Student: How does a binder grip a site where greasy helical side chains lie beside acidic ones? It has to cover the former without burying the latter unpartnered. Our target is a flavoprotein from Actinomycetes, and the binder is a nanobody.

Target sequence: MSNRPVVYLIASAAPPVRQLDEPLALLDEAGYSVCVILTPTAATWTGPARLETKTGSPVRVHPRLPDEQDPLPPADAVLAAPTTFNTFNKVAAGISDTLAASLLNEFLGADIPMVFAPCVKQNLRQHPAYQSSLNQLSRCGVKVLEPDSITSRGQDNLATFNWPAIVFALLAESNGDKSA

Starting nanobody: QVQLQESGGGLVQPGGSLRLSCAASGFPFSASNMSWVRQAPGEGREWVSYIFTKSGSTYYADSVKGRFTIARDNVKNTLYLLMDSLKSDDTAVYYCARLYLVSSAGQRPRLTNVWGQGTQVTVSS

A model of the two together, with the target as the first chain:
């Protein structure tokens, strides 16, 4: 079995989901194995088979059957990136209608590092649901990155992420011991 | 046992410079990825800079890019942060960090960062 710590990269359908090669390479160089979980829409944008080749692990989209063994190792850290307005609010509200949402809700109660990287435009962040969800997730001890600090938008208004900033924010979140 | 000891902090005027040092022992420093992380009063921890051992690649938070430089000396087992053009927003306790521990003897590793006691940097006129 692998001795590397495991990151679950749980991704929703926002434009930065097309850039997953970059965080995968960064996490691999940092010494992590990565398991990718996609929302159903994100899976149609990315090609799960290509990601399976990159990670060497199954990419999950759908819940397993009740009698199936979990094919994935336990998570040591969770990176929810990108997170859409929809996914962000579902998790804050406890809605678990996809595998991705179900895992995110489960991990809110776990004692492991967890970072959310929302991809949500400024006008949509003014929606009361976003502010309420942000407050609820922050009270759970989850690190929620500020969208403007990690997002760039080109002439076509398509978002790209500063993936190093996101990955290193996750790596800095730890239940580590201070040195003696 | 892993030990990390930061030093070199202090009071400095805006626009000034400091060099932080982190003496490391108890682990194979030259084979370890290292980071600087800071924490301002009442704030959570913010990563500042990261250096990969294999590639030698360095990364910086946007708030410090172009002003801060991370460096390592594998002979002295020391990590540095060279800080130029300091601003009041840089006021924080700065921590040197070794990111995650890999368990020995084939057991599944526990994700555990190790960092030192920190060194205070205060930028004030």
């Amino acid at each position: 079995m692998s001795n590397r710590p495991v990151v679950y990269l749980i991704a929703s359908a926002a434009p930065p989901v097309r850039q997953l090669d970059e965080p995968l390479a960064l996490l691999d160089e940092a010494g992590y194995s990565v398991c990718v979980i996609l929302t159903p829409t994100a899976a149609t944008w990315t090609g799960p088979a290509r990601l399976e080749t990159k990670t060497g692990s199954p990419v999950r989209v759908h819940p397993r059957l009740p009698d199936e063994q979990d094919p994935l190792p336990p998570a040591d850290a969770v990176l929810a990136a990108p997170t859409t307005f929809n996914t962000f609010n579902k998790v804050a509200a406890g809605i678990s209608d996809t595998l991705a949402a179900s895992l995110l809700n489960e991990f809110l109660g776990a004692d492991i590092p967890m970072v959310f990287a929302p991809c949500v435009k400024q006008n949509l962040r003014q929606h009361p649901a976003y502010q309420s969800s942000l407050n609820q997730l922050s009270r759970c001890g989850v690190k929620v990155l500020e969208p403007d600090s990690i997002t760039s938008r080109g002439q076509d208004n398509l978002a790209t992420f500063n993936w190093p900033a996101i990955v290193f924010a996750l790596l800095a979140e730890s239940n580590g011991d201070k040195s003696a | 046992q892993v030990q990390l000891q930061e030093s070199g902090g202090g009071l400095v005027q805006p626009g000034g410079s400091l060099r932080l040092s982190c003496a490391a022992s108890g682990f194979p420093f030259s084979a370890s990825n290292m980071s600087w992380v800071r924490q301002a009063p009442g704030e959570g921890r913010e990563w500042v800079s990261y250096i990969f051992t294999k590639s030698g690649s360095t990364y910086y938070a946007d708030s410090v890019k172009g002003r801060f430089t991370i460096a390592r000396d594998n002979v002295k087992n020391t990590l540095y942060l060279l800080m130029d053009s300091l601003k009041s927003d840089d006021t924080a306790v700065y921590y040197c960090a070794r990111l995650y521990l890999v368990s020995s003897a084939g057991q599944r590793p526990r994700l555990t960062n190790v960092w030192g006691q920190g060194t205070q940097v205060t930028v004030s006129s």

Tutor: Every structure and binding outcome here is computed, and none has been checked by experiment. Numbering runs sequentially along each chain, without an antibody scheme. Initially, the binder's W47, Y50, F52 and Y59 gather around target F168, its S55 hydrogen-bonds to target E29, and CDR3 reaches target P5, Y32 and D76. Each design is compared with the best so far, the baseline.

Student: What does Y59S do in CDR2?

Tutor: Predicted binding is essentially unchanged, so the baseline stays. Tyrosine rests against target L26, P164 and F168, and serine keeps the latter two. In CDR3, Y100 loses contacts while L101 takes over against target P5. The ring at 59 seems dispensable in this pose.

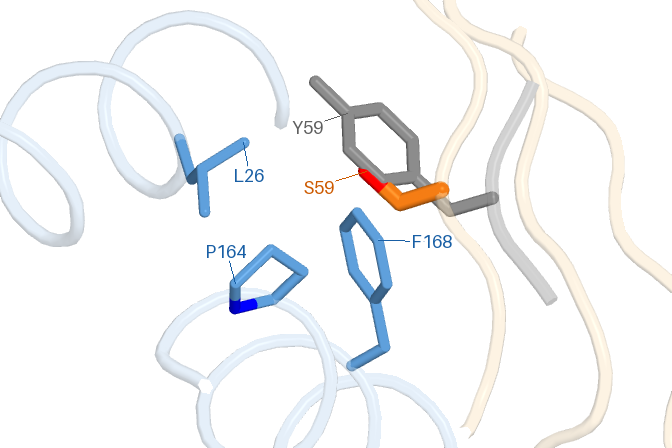
Y59S beside target L26, P164 and F168, with the old side chain gray, the new one orange and target residues blue. These views use one predicted model apiece and draw its polar contacts as dashes; the discussion ignores those that don't recur across predictions.

Student: What about F52Y and Y59F in CDR2, with L111I in CDR3?

Tutor: Predicted binding is far weaker. In the baseline, both rings touch target L26 and F168, while binder L111 meets target P5, Y32 and D76. The variant cannot be placed reliably, so we cannot tell which of these conservative replacements matters.

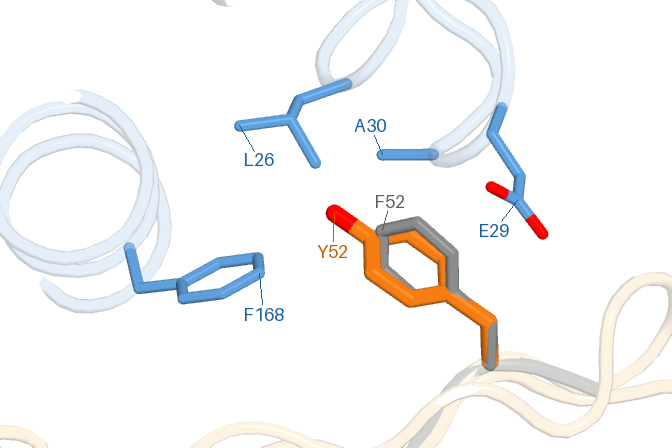
F52Y laid onto the baseline pose, near target L26, E29, A30 and F168.

Student: And F52Y with the CDR3 replacements L99I and R108K?

Tutor: These are also predicted to impair binding severely. Binder L99 originally grazes target L171, and binder R108 forms a salt bridge with target D76 and a hydrogen bond to the backbone of P74. No dependable pose emerges for the variant. F52Y is the shared suspect, but neither design isolates it.

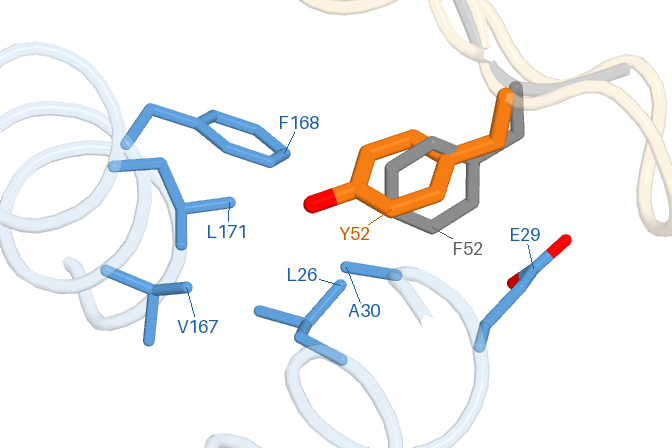
F52Y superimposed on the baseline pose, among target L26, E29, F168 and L171.

Student: What happens with P109G in CDR3?

Tutor: It is predicted to improve binding and becomes the baseline. Proline lies against target N3, R4 and P5, whereas glycine has no lasting contact. The nanobody shifts: framework V37 reaches target F168, W47 reaches target P164, and Y50 hydrogen-bonds to that proline's backbone. Binder F52 and Y59 both leave F168. Removing proline's rigid ring may let the loop accommodate a better overall fit.

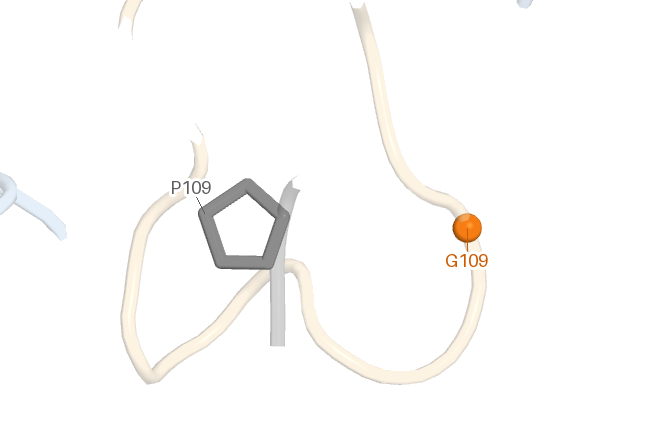
P109G with the old binder laid onto the new pose and no target residue near enough to draw.

Student: How does K54D in CDR2 fare alongside S103Y and S104V in CDR3?

Tutor: Predicted binding is weaker. Binder K54 has a salt bridge to target D28, despite sitting near the positive R4; aspartate loses it and only brushes target E29. Both serines skim target D76, whereas the new tyrosine meets target N3 and valine finds no steady partner. Reversing the charge beside acidic residues plausibly hurts, but the other replacements and a shifted pose could contribute.

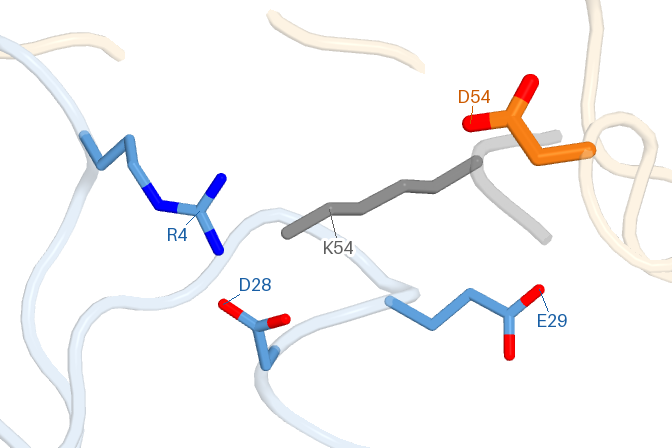
K54D near target R4, D28 and E29.

Student: Suppose F52R comes with L99F and A105T in CDR3?

Tutor: That design is predicted to impair binding greatly. In the baseline, binder F52 covers target E29 and A30, binder L99 sits against target F168 and L171, and A105 has no stable contact. With no trustworthy pose for the variant, misplaced charge at 52 and crowding at 99 are only possibilities.

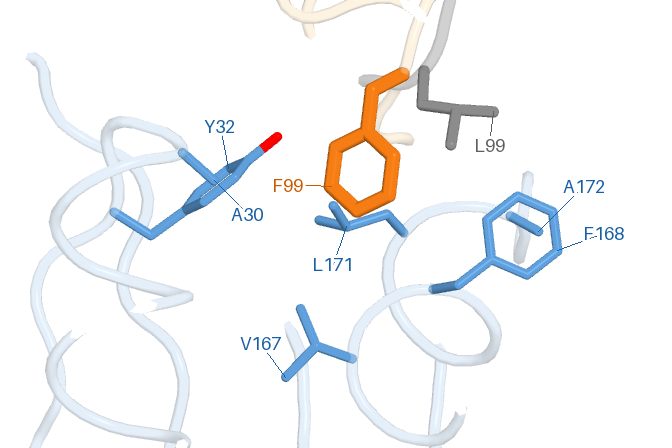
L99F overlaid on the baseline pose, near target Y32, F168, L171 and A172.

Student: What of Y50F and F52Y in CDR2, plus Y100H in CDR3?

Tutor: Predicted binding is much weaker. Without its hydroxyl, residue 50 loses the hydrogen bond to target P164 and lies against F168 and L171 in a shifted pose. Binder Y52 adds a hydrogen bond to the backbone of target L26, while H100 loses tyrosine's faint contact with target Y32 and L171. The missing hydroxyl may matter, though F52Y is again present.

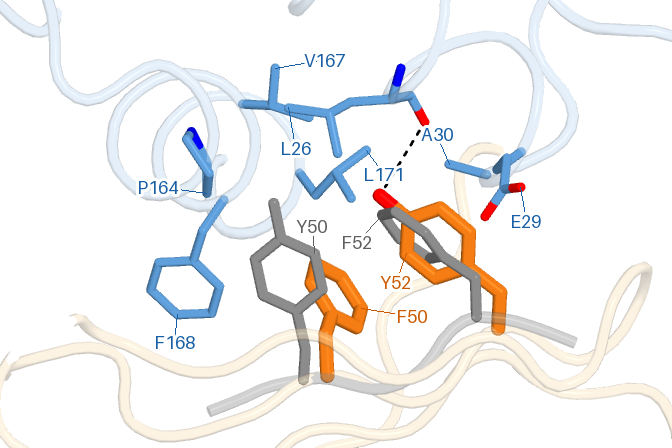
F52Y and Y50F with target L26, E29, P164, F168 and L171.

Student: Does V102K in CDR3 change anything?

Tutor: It is predicted to impair binding. Valine lightly touches target P5 and D76, and lysine merely grazes D76 without forming a salt bridge. The pose shifts, separating binder V37 from target F168 and binder W47 from target P164. The local contacts alone do not explain the loss.

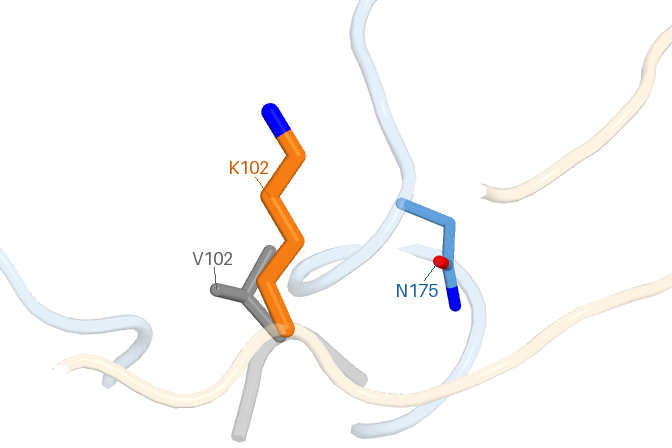
V102K beside target N175.

Student: And Y59D in CDR2?

Tutor: Predicted binding falls steeply. In this baseline, tyrosine touches target L26 and P164 and hydrogen-bonds to E29. Aspartate keeps only P164 as the pose moves. Since serine is tolerated in the starting design, repulsion from E29 is a plausible cause, although the tyrosine may also matter more in the current pose.

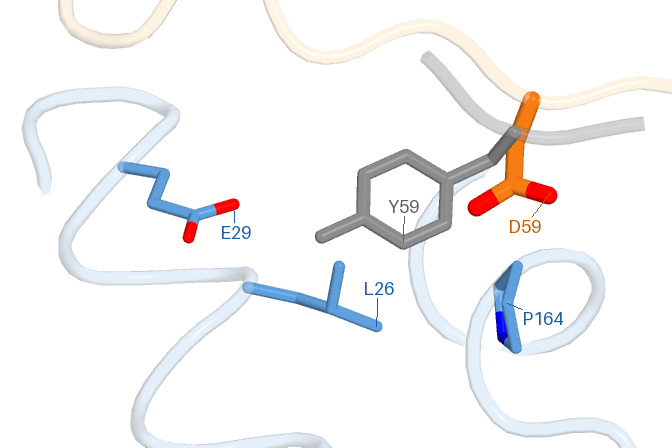
Y59D near target L26, E29 and P164.

Student: What does S57E do in the same loop?

Tutor: It gives weaker predicted binding. Serine just reaches target E29, while glutamate holds no steady contact. Elsewhere, binder N33 loses its hydrogen bond to the backbone of target A30, and V37 leaves target F168. An acid probably makes a poor neighbor for E29.

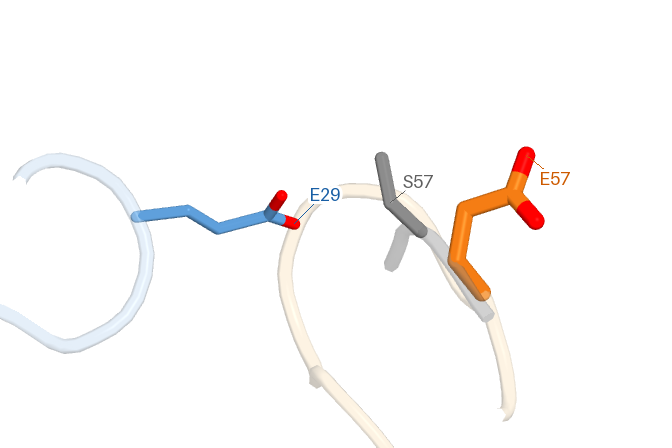
S57E beside target E29.

Student: What about F52R alone?

Tutor: By itself it is predicted to impair binding drastically. Phenylalanine lies over target E29 and A30, but the arginine variant has no reliable placement. A nearby acid evidently does not guarantee that a positive charge helps; this position seems to need nonpolar packing.

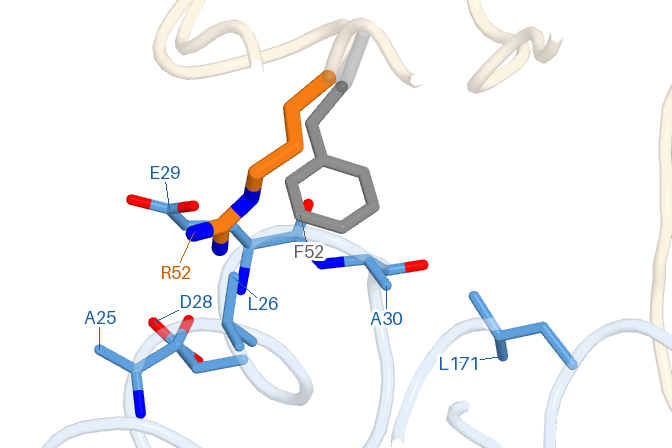
F52R laid onto the baseline pose, near target L26, D28, E29, A30 and L171.

Student: How about S35I in CDR1, together with K54H and L99I?

Tutor: Predicted binding is weaker. Residue 35 remains at the fringe of target F168, histidine loses lysine's salt bridge to target D28, and I99 keeps target L171 but gives up F168. Either loss could count, as could the accompanying shift in pose.

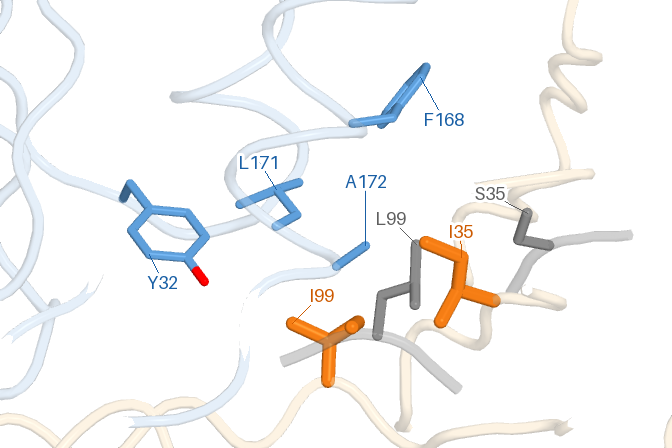
L99I and S35I with target Y32, F168, L171 and A172.

Student: What comes of S55F in CDR2?

Tutor: Predicted binding is stronger, and S55F joins P109G in the baseline. Serine hydrogen-bonds to target E29; phenylalanine lies against that glutamate and bonds to it through the binder's backbone. As the pose adjusts, the backbone of binder S57 also bonds to E29, while Y59 loses its bond. The loop appears to cradle the carboxylate better.

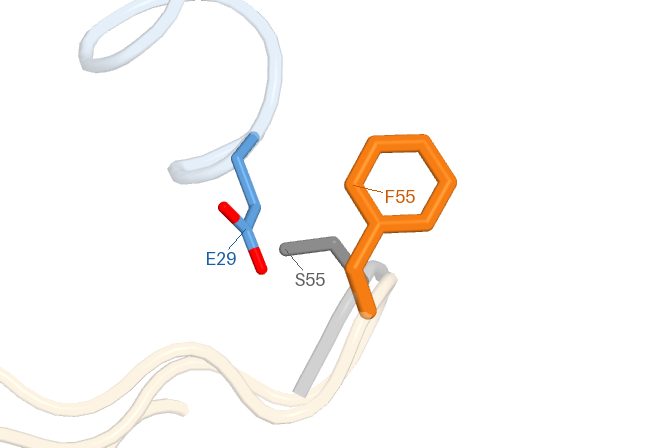
S55F beside target E29.

Student: And S57V on that baseline?

Tutor: It is predicted to impair binding sharply. Serine bonds to target E29 through both its hydroxyl and its backbone. Valine does neither and meets target P164 in a shifted pose, while binder F55 also loses E29. Taken with S57E, this suggests that the position needs a small hydrogen-bond donor.

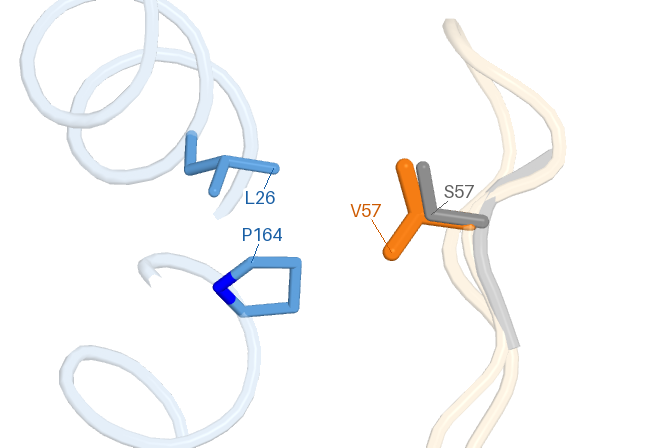
S57V near target L26 and P164, with the old binder laid onto the new pose.

Student: What does F52L do with S103T and R110I in CDR3?

Tutor: Together they are predicted to improve binding, and all three are kept. Leucine retains target E29 and A30 but drops phenylalanine's contacts with L26 and L171, while binder N33 gains packing against A30. Residue 103 still skims target D76, and I110 loses arginine's faint contact with target G176. A smaller nonpolar residue at 52 may fit more comfortably, but no single replacement can take the credit.

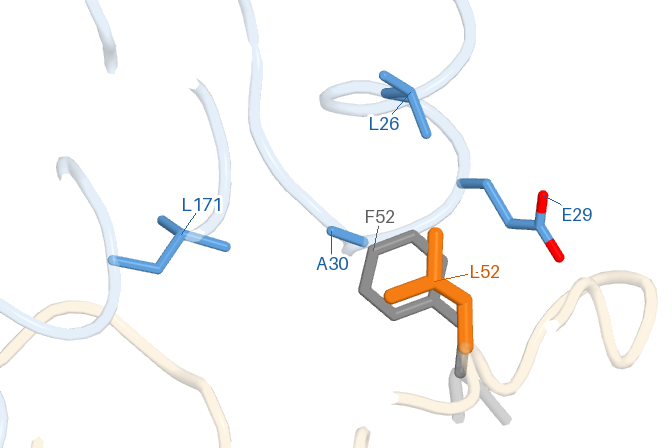
F52L among target L26, E29, A30 and L171.

Student: Which design is best overall?

Tutor: The one carrying F52L, S55F, S103T, P109G and R110I. Its interface is modelled with confidence, and its predicted binding is far stronger than the starting nanobody's.

Final sequence: QVQLQESGGGLVQPGGSLRLSCAASGFPFSASNMSWVRQAPGEGREWVSYILTKFGSTYYADSVKGRFTIARDNVKNTLYLLMDSLKSDDTAVYYCARLYLVTSAGQRGILTNVWGQGTQVTVSS

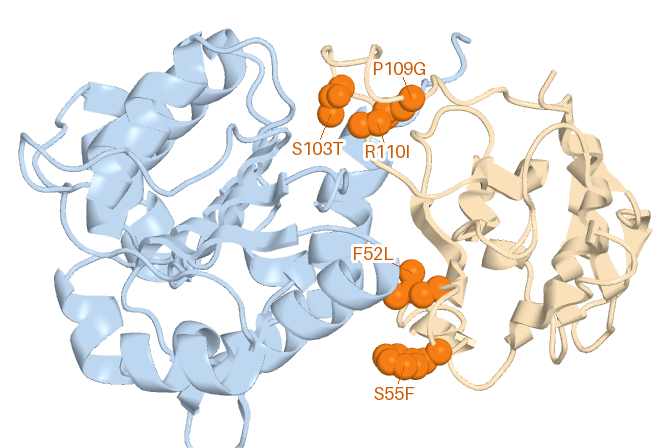
The whole final complex, with the target pale blue, the binder pale orange and side chains that differ from the start as orange spheres.

Student: So what does this target want from a binder?

Tutor: The predictions favor hydrophobic cover for target P164, F168 and L171, supplied by binder V37, W47, Y50, Y59, L99 and L101, with the Y50 hydroxyl bonding to the target backbone. At the acidic edge, they favor binder K54 paired with target D28, and target E29 held by the backbone of binder residues 55 to 57 and the S57 hydroxyl. Nonpolar side chains at 52 and 55 flank that glutamate, and glycine is preferred to proline at binder position 109.

They disfavor acids at binder positions 57 and 59, valine at 57, arginine at 52 and lysine at 102. Tyrosine at 52 and replacements of Y50, K54 or L99 also look risky, though that evidence comes only from combined changes.